# Minibinder variants against an Activator of Hsp90 ATPase homologue domain

The target was an Activator of Hsp90 ATPase homologue 1/2-like C-terminal domain-containing protein, possibly represented by a single domain.

Target sequence: MTEPLVVRREVQIAAPPATVFAFLTDPEKIMSWMGAEAATEPRPGGLYLIKSVGRRNTARGEFREVIPVHRLAYSFGWEGGEEVPPGSSLIEIDLVDHDGGTLLRMTHSGLPNEGQCAAHARGWTHYLGRLAIAAAGGNPGPDQGAATADT

Starting 81-residue minibinder: QELTEEEQLRREEEAVVAGAREKLRRRLGAEGRFSPARLERYVAAFRRELAKMNPDEDFFFDMGVLEGKYTLEEFRAFLRQ

Here is the predicted structure of the unmutated complex.
């Protein structure tokens, strides 16, 4: 029996919580920091979808809880994934006014082993850094792992 | 908790590599191509590719390996580099 594994990350973002929330829920804003395509229906039961064309990975989930400005929870997994298929894990994000901006707290739970936990932890460290740049009005540049390529 | 940021990142990378090793071991076994030496060559190639990748490529490459999306033929392409 695999023990539950959890990735926790916190990042301070120089933007108000409502702005950060928009960068987590608006597909055009999401694509500024993650993915080549995004589709979201930010309400309980709604779709969460991020596509990457570079490595042909699609993340898919379903929103569980949406408290505008303050909190998101959605299921998460990889289409066709052997270990973390859609519905197999949960992402929870809380946004709190802090230090003139937003403290984002993320928990990713339900991961099946240490390798998956470590891989997702590395990914969250990187992509939350890109989110912080984008939400603060910067340009993190194209997501090269998700860059559109006809290859 | 007592680890430096650098030590934590190294531990995370080694955990990813261990996961990839197990996945590659199972794939090689299923195709009748397993040997310890071959496995370590594939793992060494995996490490070399991680060292070359920018962070965006790293994450999606890791997911491709761990979620079983690369065939062994595709992965062999990395060995020739």

The target's site comprised a helix spanning Glu114 to Arg130, strand residues including Asn57 and Trp78, an acidic loop from Glu79 to Val84, and the segment around Asp143. The binder approached it mainly through helices 1 and 3.

All structures and effects on binding were predicted computationally, and none was measured. Each round introduced one mutation into the template, meaning the best design up to that point.

## Round 1: V16K

V16K scored far below the starting design and was dropped. In binder helix 1, Val16 had rested against the target's Ala118 and Ala119, whereas the lysine variant could not be placed reliably. A long, charged side chain probably suited this small nonpolar patch poorly.

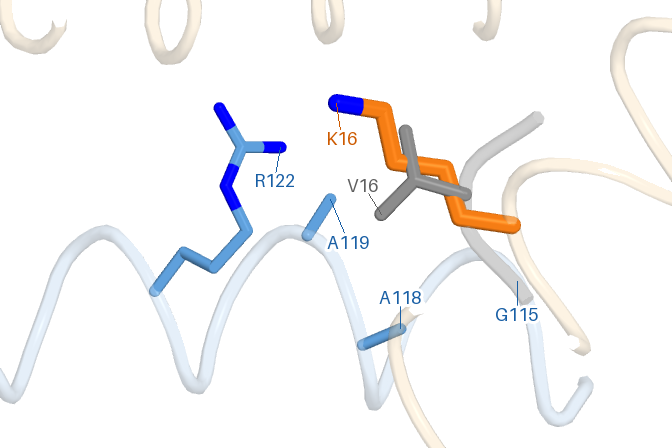
V16K is shown with the old side chain in gray, the new one in orange, and target residues including Ala118 and Ala119 in blue. The close-ups each come from a single predicted structure, whose polar contacts are dashed; only those that persist from model to model count as bonds in the text.

## Round 2: M63I

M63I was predicted to improve binding greatly, and the variant became the template. Both side chains at this helix 3 position touched the target's Trp78 and His120, so the contacts alone did not explain the gain. The branched, less flexible isoleucine may have fitted those rings more snugly.

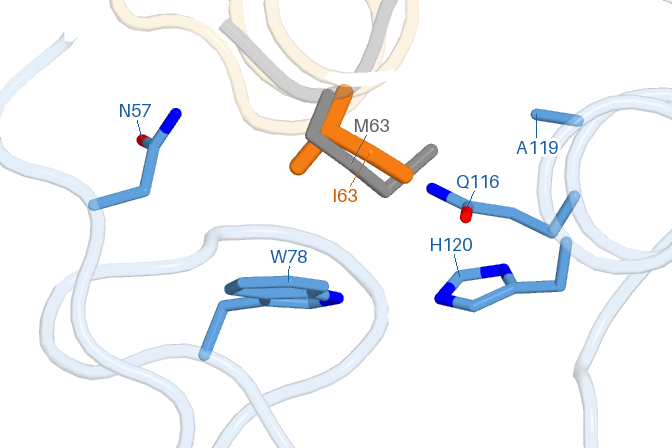
M63I is shown beside the target's Trp78, Ala119 and His120.

## Round 3: D56G

D56G ranked far lower than the template and was discarded. Near the start of helix 3, Asp56 had hydrogen-bonded to the target's His126 and the backbone of Gln144. The glycine variant yielded no dependable binding pose, plausibly because it lacked those bonds and loosened the helix.

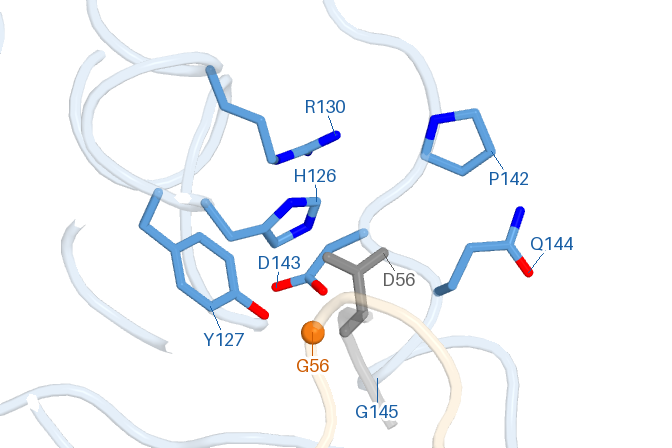
D56G is overlaid on the earlier design's pose, near the target's His126, Asp143 and Gln144.

## Round 4: V16T

V16T underperformed severely in silico, so valine stayed. Threonine resembles valine in shape but replaces a methyl group with a hydroxyl, and the binder's placement again became uncertain. Together with the lysine result, this suggested that the target's Ala118 and Ala119 favored a nonpolar neighbor.

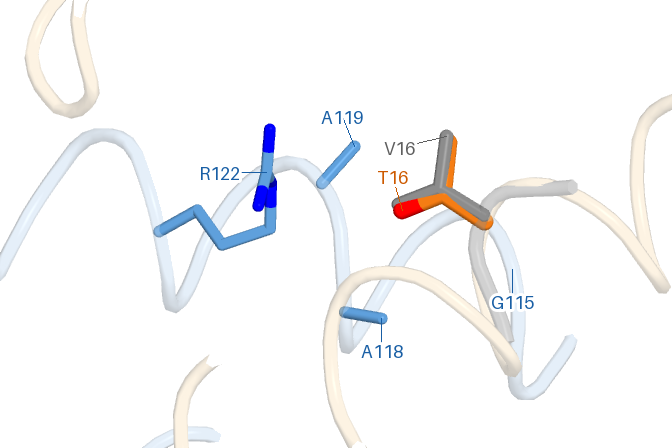
V16T is superimposed on the earlier design's pose, beside the target's Ala118 and Ala119.

## Round 5: F59Y

F59Y scored about level with the template and was not adopted. Phe59 in helix 3 had nestled among target residues including Trp78, His120 and Tyr127, while tyrosine lay against His126 and Tyr127. The binder also lost Asp56's hydrogen bond to target His126 and Asp58's salt bridge with target Arg122. The contacts did not reveal why these losses were tolerated.

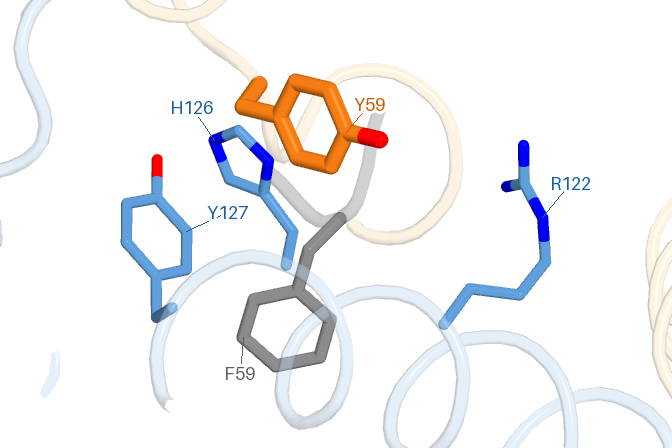
F59Y is shown with the old binder laid onto the new pose, near the target's Arg122, His126 and Tyr127.

## Round 6: D58Q

With D58Q the modelled interaction got stronger, and the mutation was kept. This helix 3 position exchanged its salt bridge with target Arg122 for a hydrogen bond. Elsewhere, binder Arg26 paired with target Glu83, binder Phe60 met target Gly145, and binder Lys69 gained a backbone hydrogen bond to target Arg56. These additions may have outweighed the lost charge pair.

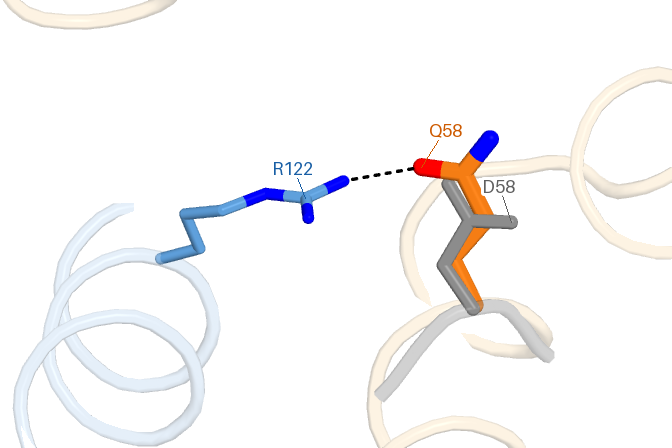
D58Q is shown next to the target's Arg122.

## Round 7: E67D

E67D was predicted to impair binding and was set aside. Glu67 in helix 3 had hydrogen-bonded to the target's Gln116 and the backbone of Glu82, Glu83 and Val84. Aspartate preserved the backbone bonds but lost the Gln116 bond and the packing against Trp78, Glu83 and Val84. Being one methylene shorter, it probably could not span all these partners.

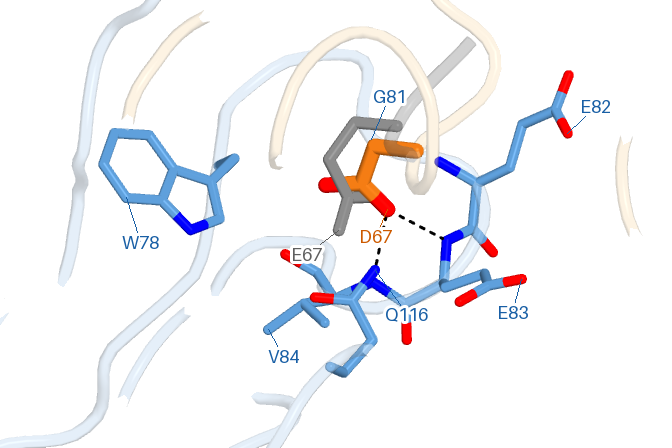
E67D appears with the target's Trp78, Gln116 and Gly81 to Val84.

## Round 8: Y70A

Y70A made the modelled interaction much weaker, and the template was unchanged. Tyr70, in the loop after helix 3, had leaned against target Arg56, whereas alanine made no lasting contact. The binder's Ile63 also parted from target His120, and its Arg26 from target Glu83. The aromatic ring may therefore have steadied the wider interface.

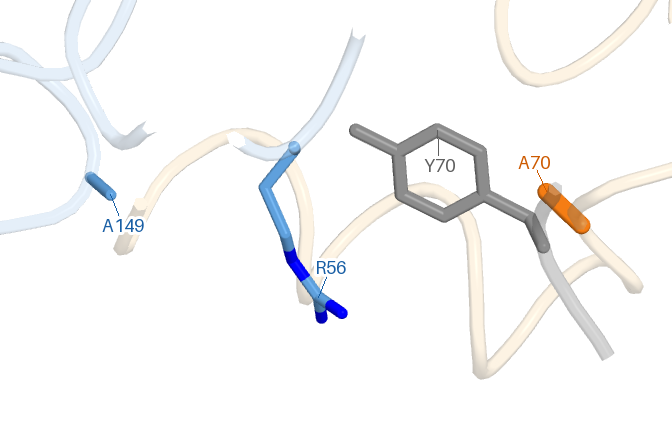
Y70A is shown with the target's Arg56 and Ala149.

## Round 9: I63A

I63A scored far below the template and was rejected. Alanine still touched the target's Trp78 but no longer reached His120, and binder Phe60 lost contact with target Gly145. A lone methyl group probably left a gap. With the methionine comparison, this implied that both volume and shape mattered here.

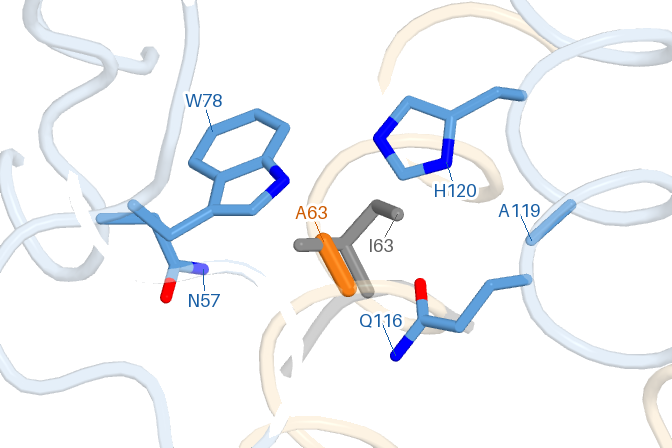
I63A appears near the target's Trp78, Gln116 and His120.

## Round 10: D56Q

D56Q ranked lower, so aspartate remained. Glutamine retained the hydrogen bond to target His126 and replaced a like-charge encounter with target Asp143 by another hydrogen bond. However, binder Arg26 lost its salt bridge with target Glu83, and binder Ile63 separated from target His120. The longer side chain may have shifted the binder, offsetting its attractive local chemistry.

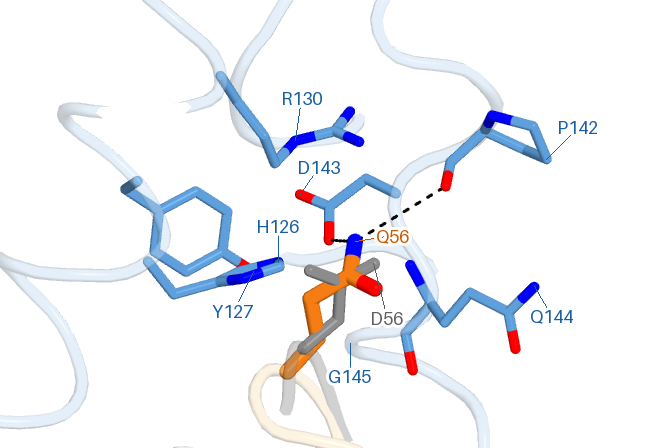
D56Q is shown among the target's His126, Asp143 and Gln144.

## Round 11: K69M

K69M left predicted binding essentially unchanged and was not carried forward. In the loop after helix 3, methionine gave up lysine's hydrogen bonds to the target backbone at Arg56 and Glu79, along with its contact with Gly80. The bond from its own backbone to Arg56 survived, and the lysine side chain apparently contributed little overall.

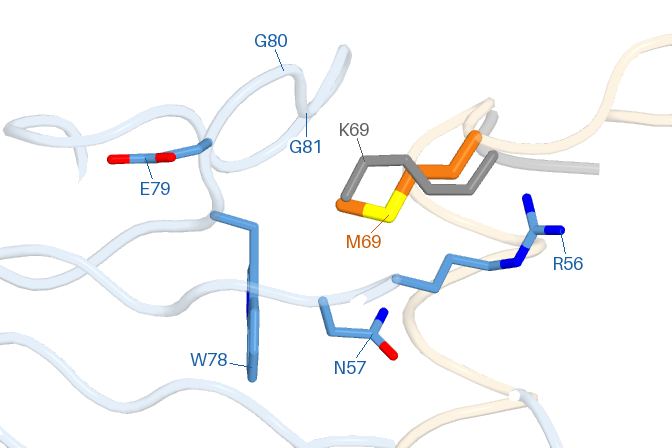
K69M appears alongside the target's Arg56, Glu79 and Gly80.

## Round 12: F60W

F60W outperformed the template in silico and replaced it. Tryptophan preserved this helix 3 position's contacts with the target's Asn57, Trp78 and Gly145, extended to Ser52 and Ala146, and added hydrogen bonds to Tyr127 and Asp143. The larger ring and its NH donor probably suited this partly polar pocket, compensating for losses elsewhere, including binder Arg26's salt bridge.

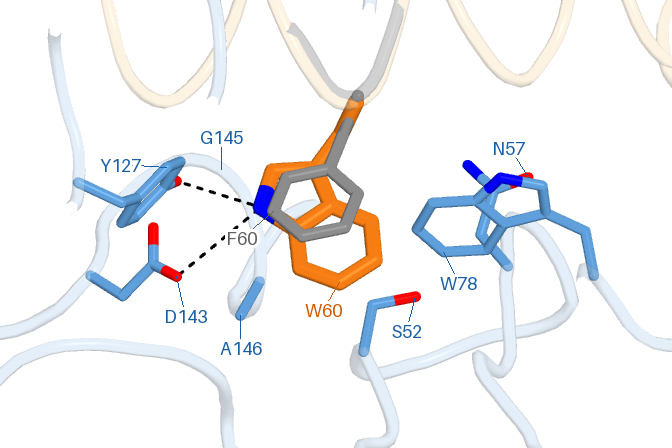
F60W is shown with the target's Ser52, Asn57, Trp78, Tyr127 and Asp143.

## Round 13: L66A

The modelled interaction weakened with L66A, which was dropped. Leu66 in helix 3 had sat against the target's Gln116, while alanine only grazed Gln116 and Glu83. Leucine's extra bulk probably buried useful surface there.

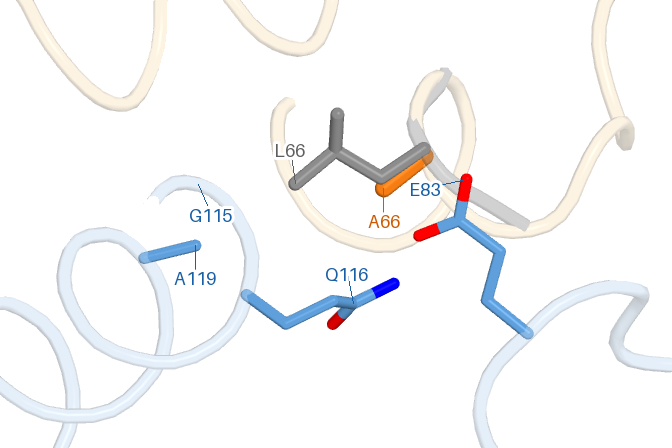
L66A appears near the target's Glu83 and Gln116.

## Round 14: G64A

G64A ranked about the same as the template, so glycine stayed. Gly64 in helix 3 had only brushed target Asn57, whereas alanine made contact with target Arg56. There seemed to be room for a methyl group, but neither that contact nor alanine's greater helix propensity brought a clear predicted benefit.

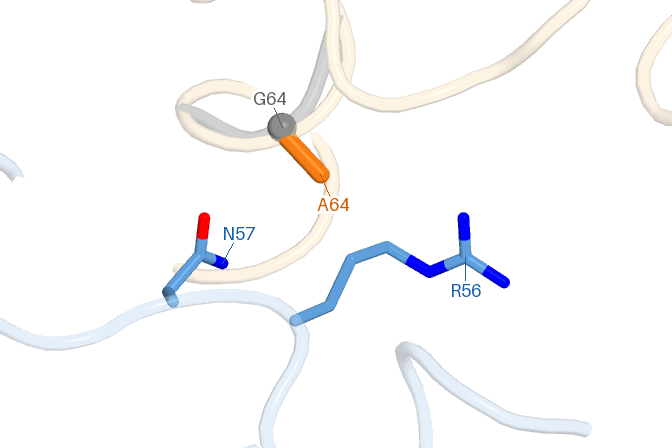
G64A is shown beside the target's Arg56 and Asn57.

## Round 15: E67Y

E67Y was predicted to impair binding severely and was discarded. Tyrosine touched only Trp78 on the target, forfeiting glutamate's hydrogen bonds to the loop backbone and Gln116. Binder Leu66 also lost contact with target Gln116. Given aspartate's milder setback, the loop seemed to favor a carboxylate, ideally at glutamate's reach.

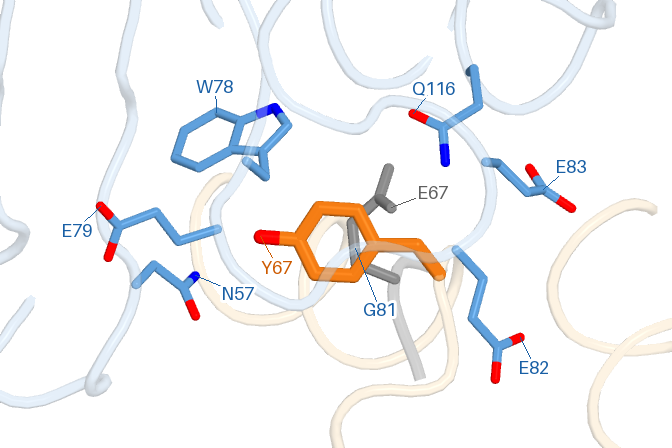
E67Y appears with the target's Trp78, Glu82, Glu83 and Gln116.

## Round 16: D62W

D62W scored below the template and was not kept. Asp62 in helix 3 had formed a salt bridge with target Arg122. Tryptophan instead lay against the target's Arg122 and Ala119 and hydrogen-bonded to the latter's backbone. Binder Gln58 lost its bond to Arg122, and binder Phe59 its contact with target His120. The added bulk apparently could not compensate for the lost charge pair and disturbed neighbors.

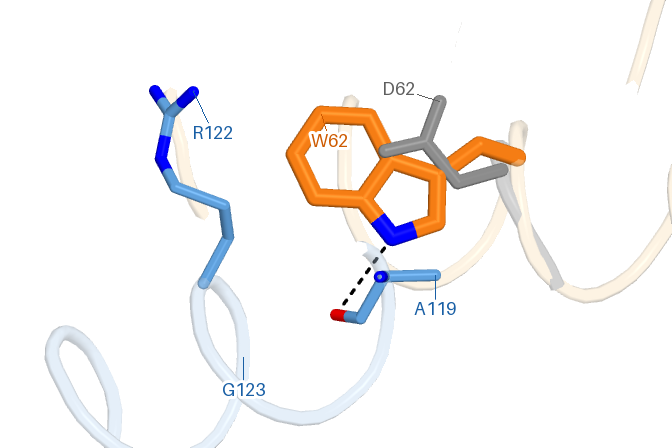
D62W is shown near the target's Ala119, Arg122 and Gly123.

## The best design and what the predictions favored

The best design combined M63I, D58Q and F60W. It ranked far higher than the start, and its interface was predicted with confidence.

Final sequence: QELTEEEQLRREEEAVVAGAREKLRRRLGAEGRFSPARLERYVAAFRRELAKMNPDEQFWFDIGVLEGKYTLEEFRAFLRQ

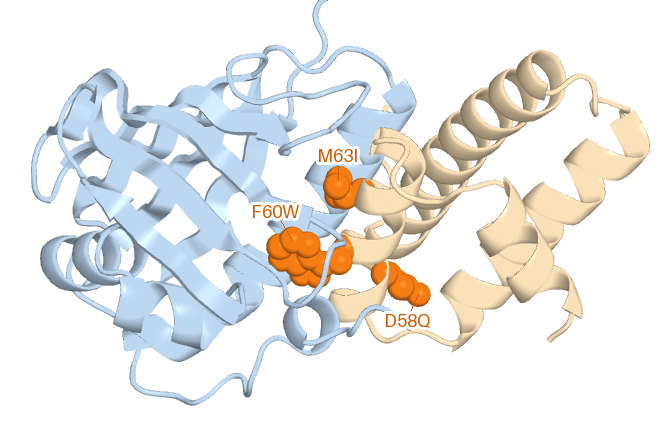
The whole final complex is shown with the target in pale blue, the binder in pale orange, and side chains that differ from the start as orange spheres.

The predictions favored a hydrophobic core on binder helix 3, facing target Trp78: isoleucine at position 63, tryptophan at 60 and an aromatic ring at 59. Around it, the binder did best with nonpolar Val16 against the target's alanine patch, and with the bulk of Leu66 and Tyr70.

Among the binder's polar positions, the models preferred Glu67 for the target's loop backbone, Asp56 for target His126, and charged Asp62 with neutral Gln58 for target Arg122. Glu67 and Asp56 outranked their replacements despite nearby target acids, so like charges alone were a poor reason to mutate. Binder positions 64 and 69 tolerated the substitutions tried.

The predictions argued against polar residues at binder position 16, trimming 63, 66 or 70 to alanine, glycine or glutamine at 56, shortening 67, and large aromatics at 62 or 67.